# Reshaping a nanobody against BetT

The target is the high-affinity choline uptake protein BetT from Enterobacterales, possibly just one domain of it.

Target sequence: MGLQDRLSWKKRLSRLMNYPGTRYTKLMMETVCYPAMEEVAQELRLRGAAVELKSLPPEEGENLGHLDLLVHMGDEQNFIYKIWPQQYSVPGFTYRARSGKSTYYRLETFLLEGSQGNDLMDYSKEQVITDILDQYERT

Starting nanobody, numbered sequentially along the chain: EVQLVESGGGLVQAGESLRLSCAASGSIATFFSVGWYRQPPGKQREGVAAIYLFGTIKYAESVKGRFAISKANAKNTVYLQMNSLRPEDTAVYYCKVRYNGYDYWGQGTQVTVSS

Predicted structure:
């Protein structure tokens, strides 16, 4: 069961061609990503986990910060899930290059070992929750 | 743990302005949201304005164009500029933040607008 088999090819194409800017990315983080992380954090806390949900400011050269969900069991950190906007250049042949926009974002996920290659852009809150749980179960 | 202290309330006449302040005991740059609620006499608490972590601002319809929310991260302070005040704006105004999945509330400051 691959992720590509669950997404219609039309959704994949739309996502690839939209080139989300800063405003849309902020909206996704505020209304979808953070609330999803809050729900997971609440449930983990009810089950005895020590959980931190943090927002980190932009690093030098970035326009947006990132979101961290950290889960601790005992003395060591057991699980790290980060949602970190990554900026890319818009291809020069695209319609958006005419509007003066030269960059777009992907909402990539990172664990301790680095980027997972996921892009959470246009996910629902429930889909983000599912992604968090799927990655948590692998640890 | 976040502690919030509101100030700037008082008695004013209709049409006048007030600026409310909310001092926070933490770095407001890291709060998911900071905002203002109000409780009119005999009514339920209602949202007034909020700033979210990445800069989105929302206002209650009844205050759009008259109120302006802002924050000064260096001072850990949130402001509500209230212009063209009306008697129906009379309420206790509360600062609220959401941080680390929890809501924190100030004790409130009274605003009374006389005709």
């Amino acid at each position: 069961m691959g992720l590509q088999d669950r997404l219609s090819w039309k959704k994949r194409l739309s996502r690839l061609m939209n080139y989300p800017g800063t405003r849309y990315t902020k909206l996704m983080m505020e209304t979808v990503c953070y609330p999803a992380m809050e729900e997971v954090a609440q449930e983990l806390r009810l089950r005895g986990a020590a959980v931190e949900l943090k927002s980190l400011p932009p690093e030098e050269g970035e326009n947006l910060g990132h979101l961290d969900l950290l889960v601790h069991m005992g003395d060591e950190q057991n699980f790290i899930y980060k949602i970190w906007p990554q900026q890319y250049s818009v291809p020069g042949f695209t319609y958006r290059a005419r509007s003066g926009k030269s960059t777009y974002y992907r909402l990539e996920t990172f664990l301790l070992e680095g980027s997972q290659g996921n892009d959470l852009m246009d996910y629902s809150k429930e889909q983000v929750i599912t992604d968090i749980l799927d990655q948590y179960e692998r640890t | 743990e976040v502690q919030l202290v509101e100030s700037g309330g008082g008695l004013v006449q209709a049409g006048e302005s007030l600026r409310l302040s909310c001092a926070a005991s933490g770095s407001i740059a890291t709060f998911f949201s900071v905002g203002w609620y109000r409780q009119p006499p005999g009514k339920q608490r209602e949202g007034v304005a909020a700033i979210y972590l990445f800069g989105t601002i929302k206002y209650a319809e009844s205050v759009k164009g008259r109120f302006a929310i802002s924050k000064a991260n260096a001072k850990n302070t949130v402001y509500l500029q209230m212009n063209s005040l009306r008697p129906e704006d009379t309420a206790v105004y509360y600062c609220k933040v959401r941080y680390n999945g929890y809501d924190y509330w100030g004790q409130g400051t009274q605003v009374t607008v006389s005709s």

Every structure and binding change here is a computer prediction, not a laboratory measurement.

## The CDR loops at the target's helix and strand

For the Leu53Phe/Asn100Lys mutant, which way does binding change? It is predicted to deteriorate sharply, so the starting design remains the incumbent, the best so far. Binder Leu53, in CDR2, rests against target Ser55, while Asn100, in CDR3, hydrogen-bonds to target Arg45 and the backbone of target Leu53. The mutant cannot be placed reliably. Lysine might be repelled by Arg45, but either swap could be responsible.

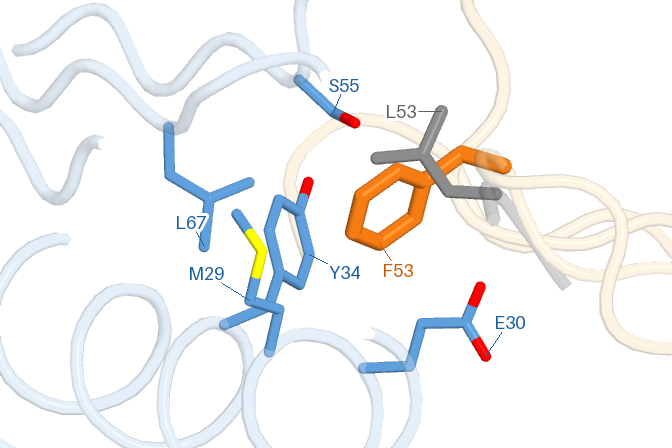
Leu53Phe near target Glu30, Tyr34 and Ser55, with the old side chain gray, the new one orange and target residues blue. These views use one predicted model apiece and draw its polar contacts as dashes; the discussion ignores those that don't recur across predictions.

Does Tyr52Asn/Tyr102Gln lose affinity? Yes, a great deal of predicted affinity is lost. Binder Tyr52 in CDR2 lies against target Glu30, and Tyr102 in CDR3 against target Arg45. Smaller amides offer less surface than these rings, which may be why no dependable complex emerges.

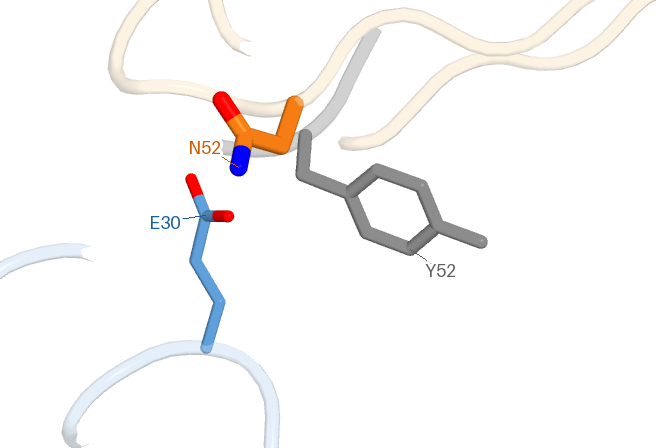
Tyr52Asn beside target Glu30, laid onto the earlier design's pose.

Should we expect Tyr99Met/Asn100Asp to leave binding intact? No, predicted binding changes for the worse. In CDR3, Tyr99 only grazes target Tyr34, whereas Asn100 is well connected. Aspartate looks attractive beside target Arg45, but it cannot donate a side-chain hydrogen bond as asparagine can. That could matter, though the mutant's position is too uncertain to tell.

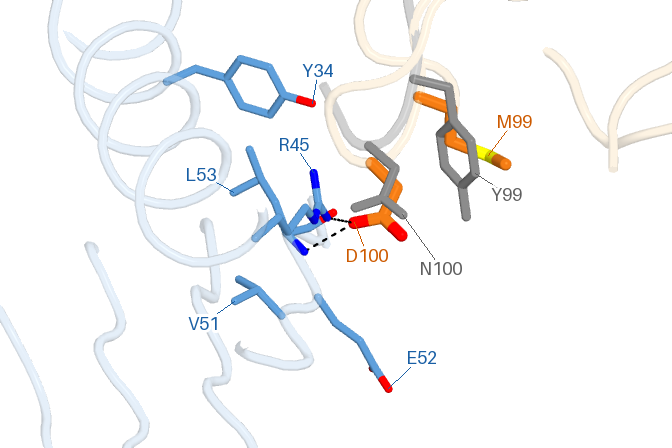
Tyr99Met and Asn100Asp with target Tyr34, Arg45 and Leu53.

In what direction does Phe32Met/Asn100Trp move binding? Steeply downward, the prediction says, with no trustworthy docking. Binder Phe32 in CDR1 covers target Glu30 and Tyr34. Methionine gives up that flat ring, while tryptophan puts a bulky one where a small amide made hydrogen bonds. Either could spoil the fit.

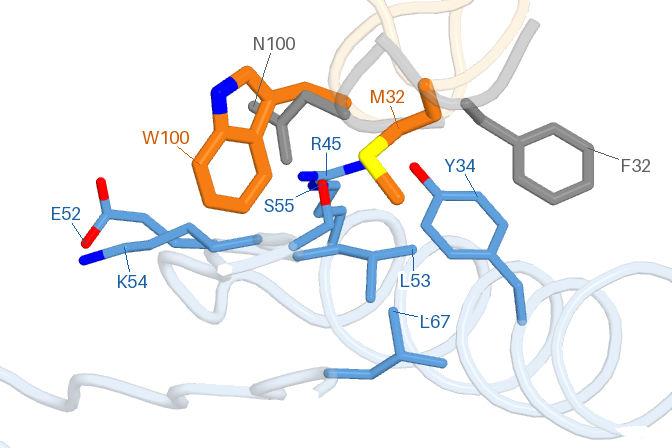
Phe32Met and Asn100Trp near target Tyr34, Arg45 and Ser55, overlaid on the earlier pose.

## Around target Glu30 and along the helix

What does Val34Ala/Phe54Tyr do to binding? It enhances predicted binding, and this mutant becomes the incumbent. Binder position 34 has no steady target contact with either side chain. In CDR2, Tyr54 keeps phenylalanine's seat on target Lys26, Met29 and Glu30, and its backbone hydrogen bond to Glu30. It touches target Leu64 instead of Gly65 and drops a backbone bond to Lys26. This exchange does not clearly explain the gain, and Ala34 could contribute indirectly.

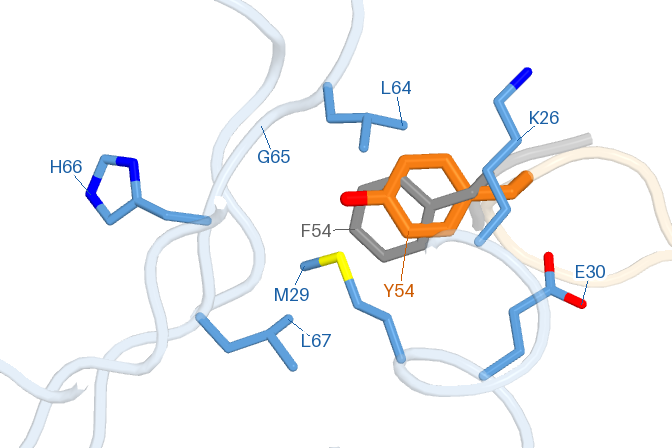
Phe54Tyr among target Lys26, Met29, Glu30 and Leu64.

Is Thr56His/Asn100Ile favourable or unfavourable? It is strongly unfavourable for predicted binding. Binder Thr56 in CDR2 hydrogen-bonds to target Glu30, a bond the larger histidine may not reproduce. Isoleucine has no polar group to replace the amide of Asn100. The resulting complex is too uncertain to read.

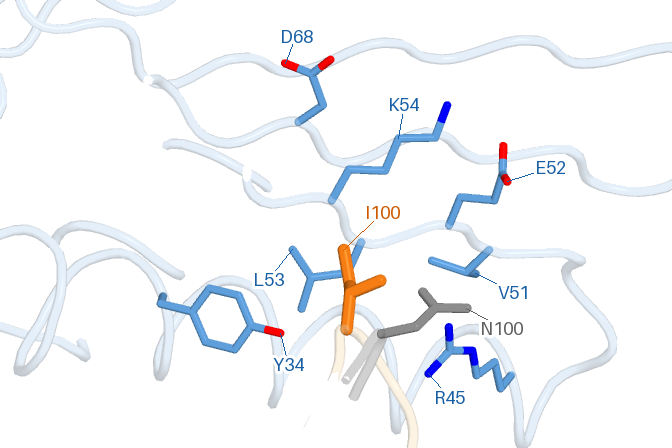
Asn100Ile near target Arg45 and Leu53, superimposed on the earlier pose.

With Thr56Arg/Asn100Val, does binding improve, deteriorate or hold? Modelled binding deteriorates badly, again without a credible placement. Arginine could in principle pair with target Glu30, but it is far longer than threonine, and valine cannot make the side-chain bonds of Asn100. Every Asn100 replacement so far accompanies a loss, though always alongside another swap.

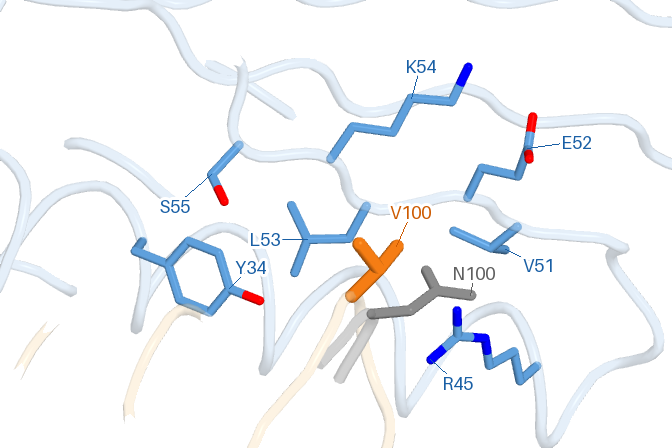
Asn100Val near target Arg45, Val51 and Leu53, shown on the earlier pose.

Does Tyr54Glu/Arg98Leu cost affinity? Yes, the predicted cost is large, and the binder finds no settled position. Glutamate replaces the ring lying on target Lys26, Met29 and Glu30, bringing a negative charge near Glu30. In CDR3, leucine removes the charge behind Arg98's salt bridge to target Glu38. Both are plausible causes.

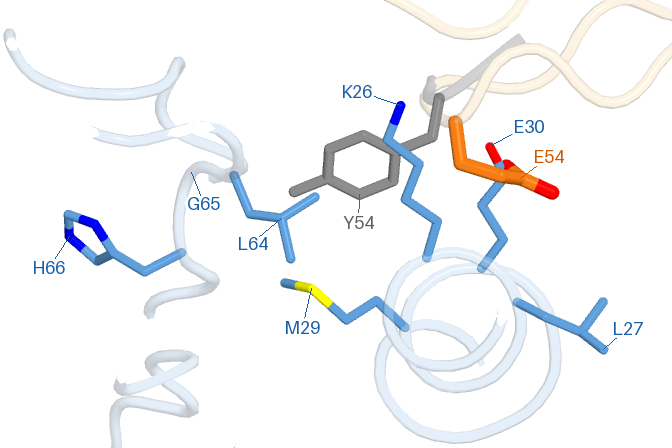
Tyr54Glu with target Lys26, Met29 and Glu30, laid onto the earlier pose.

## CDR2 and its neighbours between helix and strand

Should Leu53Phe alone leave binding intact, or change it? Predicted binding changes greatly for the better, making this the new incumbent. Where leucine touched only target Ser55, phenylalanine also reaches Leu56, Pro57 and Gly65, probably filling space that leucine left open. Binder Tyr54 gains a hydrogen bond to the backbone of target Gly65, although binder Thr30 loses its backbone bond to Ser55. This points to Asn100Lys as the trouble in the first mutant, though the background now differs slightly.

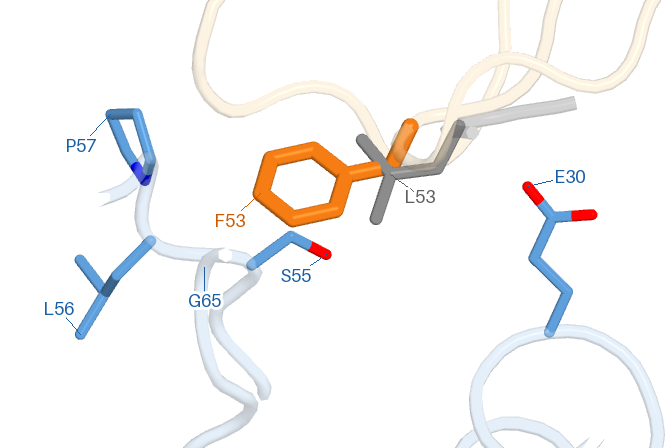
Leu53Phe against target Ser55, Leu56, Pro57 and Gly65.

In what direction, if any, does Gly55Asn move binding? Predicted binding stays about where it is, and the incumbent stands. In the incumbent, binder Gly55 of CDR2 merely brushes target Glu30, and asparagine does the same. The added amide seems to find no useful partner.

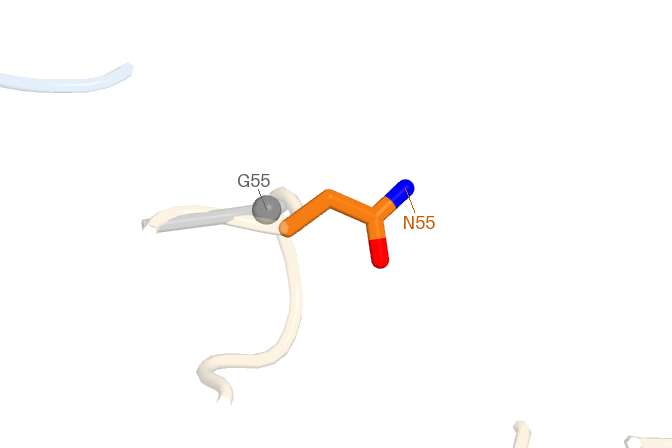
Gly55Asn, with no target residue close enough to be drawn.

What does Phe32Gly/Gly55Arg do to binding? It severely impairs predicted binding and leaves the docking unresolved. Glycine strips away the ring covering target Glu30 and Tyr34 and may loosen CDR1. Arginine adds bulk and charge at a marginal position. The lost ring is the more obvious suspect, but the pair cannot prove it.

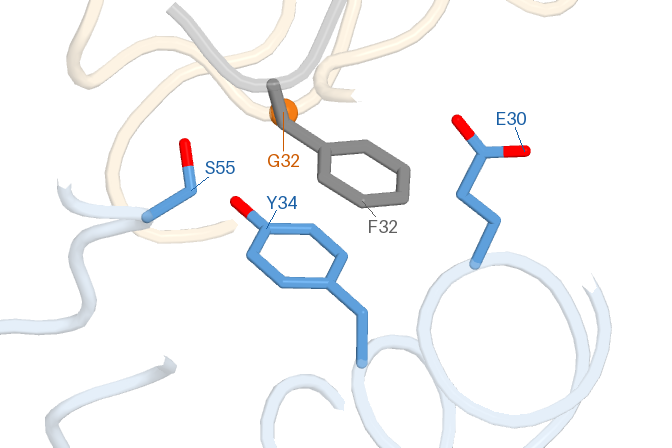
Phe32Gly with target Glu30, Tyr34 and Ser55.

Is Tyr52Arg favourable or unfavourable? By prediction it is very unfavourable, with no reliable complex. Binder Tyr52 lies on target Glu30, so a positive charge might seem ideal. Yet this lone swap fares poorly, as did the pair containing Asn52. The position apparently needs the ring's shape more than an opposite charge.

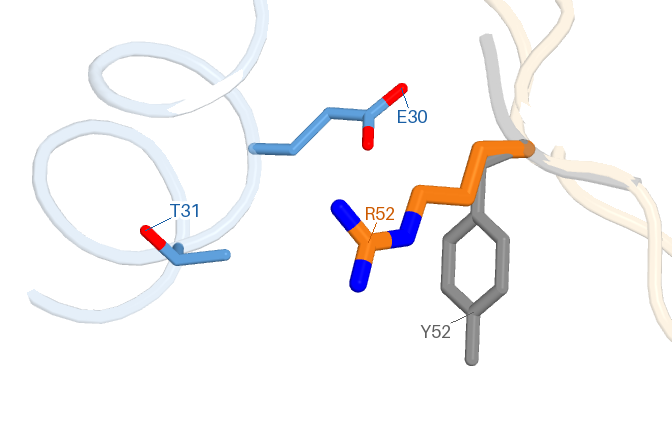
Tyr52Arg beside target Glu30 and Thr31, overlaid on the earlier pose.

## The Arg45 side and the Glu30 side

For Gly101Tyr/Tyr102Phe, which way does binding go? Predicted binding deteriorates. In CDR3, Gly101 only skims the target, while Tyr101 packs against target Ala41, Gln42, Arg45, Val51 and Leu53 and hydrogen-bonds to the Val51 backbone. Binder Thr56 also gains a backbone bond to target Glu30. However, Phe102 lacks the hydrogen bond that Tyr102 makes to Arg45 in the incumbent, and Asn100 loses its bonds to Arg45 too. The new contacts seem not to repay that disruption.

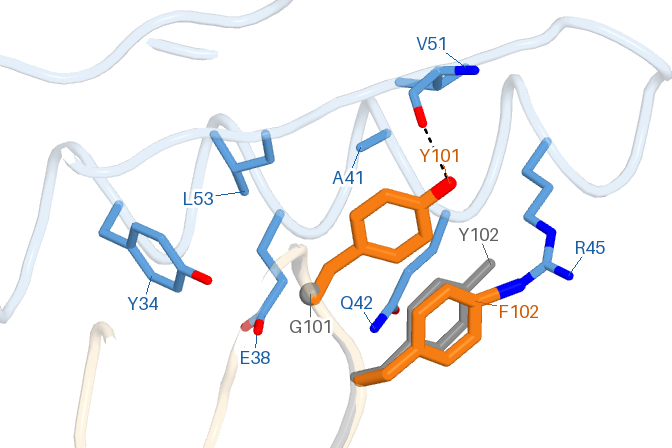
Gly101Tyr and Tyr102Phe with target Ala41, Gln42, Arg45, Val51 and Leu53.

Does Tyr54His lose affinity? Yes, computed affinity falls a long way, and the binder's placement becomes doubtful. Binder Tyr54 spreads over target Lys26, Met29, Glu30, Leu64 and Gly65. Histidine is also aromatic but more polar, which suggests that this patch wants a hydrophobic surface.

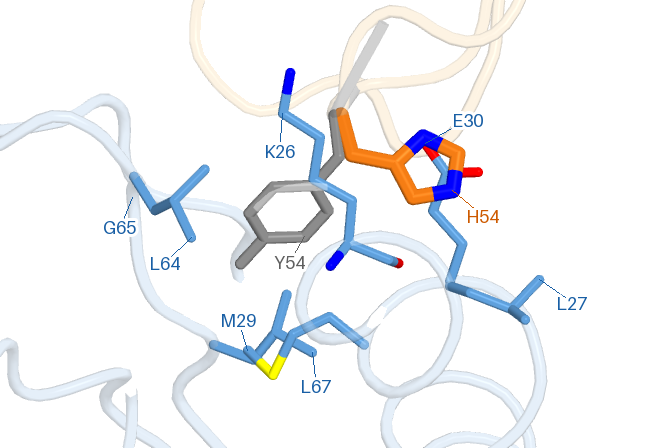
Tyr54His among target Lys26, Met29, Glu30 and Leu64, superimposed on the earlier pose.

Should Tyr102Phe by itself leave binding intact? Yes, predicted binding is essentially intact, and the incumbent stays. The ring still lies on target Arg45, so the hydroxyl's hydrogen bond appears dispensable. That implicates Gly101Tyr in the earlier pair, perhaps because its bulk displaces Asn100 from Arg45.

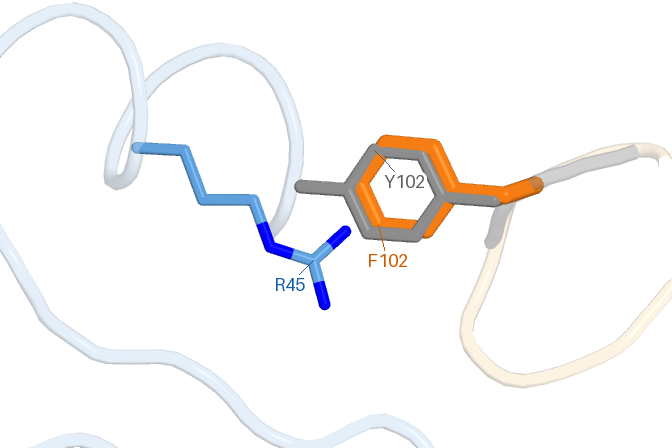
Tyr102Phe against target Arg45.

Where does Phe32Met/Gly55Tyr move binding? Far downward in the prediction, with no convincing arrangement of the two proteins. The binder again loses its ring on target Glu30 and Tyr34, while a large side chain replaces a glycine that hardly meets Glu30. All the mutants lacking Phe32 fare badly, but none tests it alone.

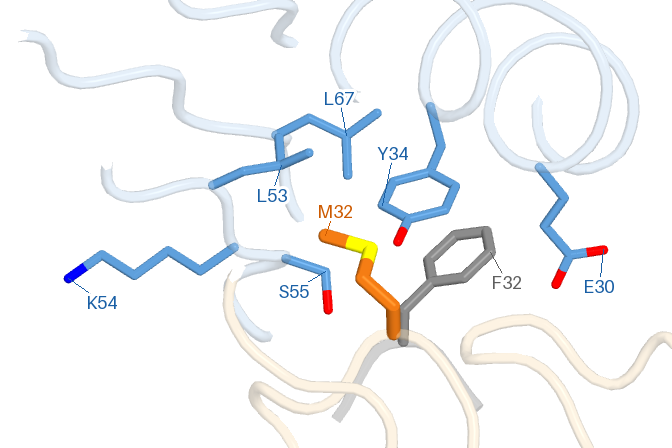
Phe32Met near target Glu30, Tyr34 and Ser55.

## Target Met29, Tyr34 and their surroundings

What does Tyr54Leu/Arg98Lys do to binding? It enhances predicted binding and becomes the incumbent. Leu54 keeps the packing on target Lys26, Met29 and Glu30 and the backbone bond to Glu30, but gives up Leu64, Gly65 and the backbone bond to Lys26. Lys98 preserves the salt bridge to target Glu38 and adds packing on Tyr34.

Elsewhere, binder Phe53 leaves target Gly65, but CDR1 engages target Ser55: Thr30 regains its backbone bond, and Phe32 adds packing and a backbone bond of its own. The binder may be settling into a better fit, though neither swap can claim the credit alone.

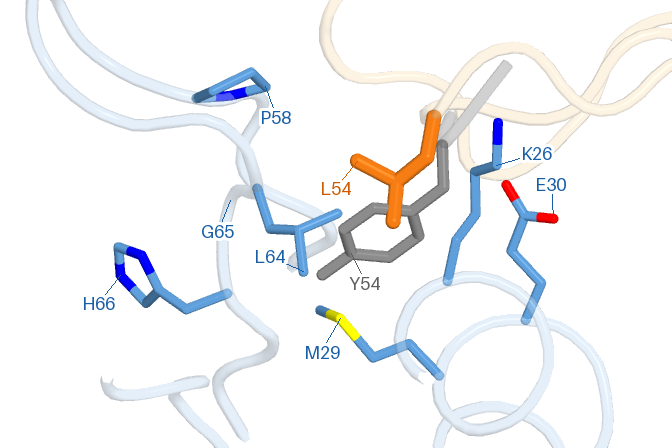
Tyr54Leu with target Lys26, Met29 and Glu30.

Is Gly55Asn/Tyr99Asp favourable or unfavourable? Neither; predicted binding looks neutral, so the swaps are not kept. Binder position 55 only grazes target Glu30 before and after, as does position 99 with target Tyr34. Both seem peripheral enough to accept these polar side chains.

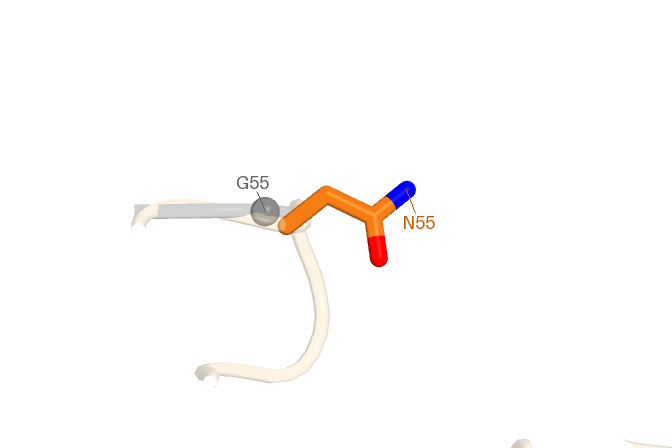
Gly55Asn, shown without target residues because none lies close enough.

## What the target wants

The best design overall is the Tyr54Leu/Arg98Lys mutant, which differs from the start by Val34Ala/Leu53Phe/Phe54Leu/Arg98Lys. Its modelled interface is confident, and it is predicted to bind far better than the starting nanobody.

Final sequence: EVQLVESGGGLVQAGESLRLSCAASGSIATFFSAGWYRQPPGKQREGVAAIYFLGTIKYAESVKGRFAISKANAKNTVYLQMNSLRPEDTAVYYCKVKYNGYDYWGQGTQVTVSS

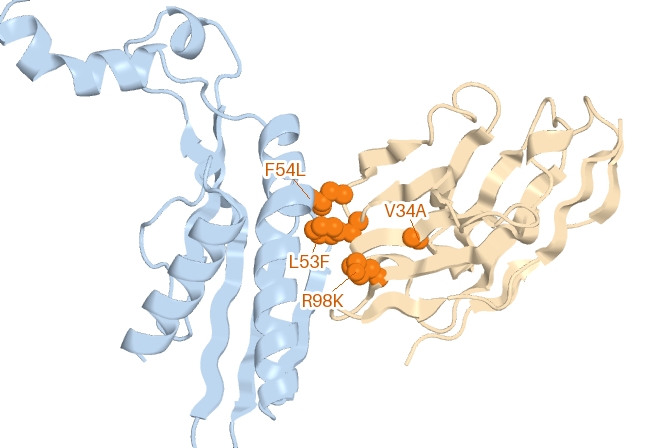
The whole final complex, with the target pale blue, the binder pale orange and side chains that differ from the start as orange spheres.

Around target Glu30, the predictions favor packing over added charge. They support rings at binder positions 32 and 52, on firmer evidence for Tyr52, and keeping Thr56 as a hydrogen-bond partner. Phe53 is the clearest single gain, and in the final design it touches target Glu30, Ser55, Leu56 and Leu67. Position 54 suits a largely hydrophobic side chain over target Lys26, Met29 and Glu30: leucine, phenylalanine and tyrosine all serve, while histidine does not.

In CDR3, they favor a positive charge at 98 for target Glu38, asparagine at 100 for target Arg45 and the Leu53 backbone, glycine at 101, and tyrosine or phenylalanine at 102 against Arg45. The cases for the charge at 98 and for Asn100 rest on contacts and paired swaps. Binder positions 55 and 99 tolerate asparagine and aspartate without benefit.

The predictions argue against trading the packing rings for smaller or charged residues, making position 54 much more polar, or adding bulk at 101, where extra contacts appear to come at the expense of Asn100's hydrogen bonds to target Arg45.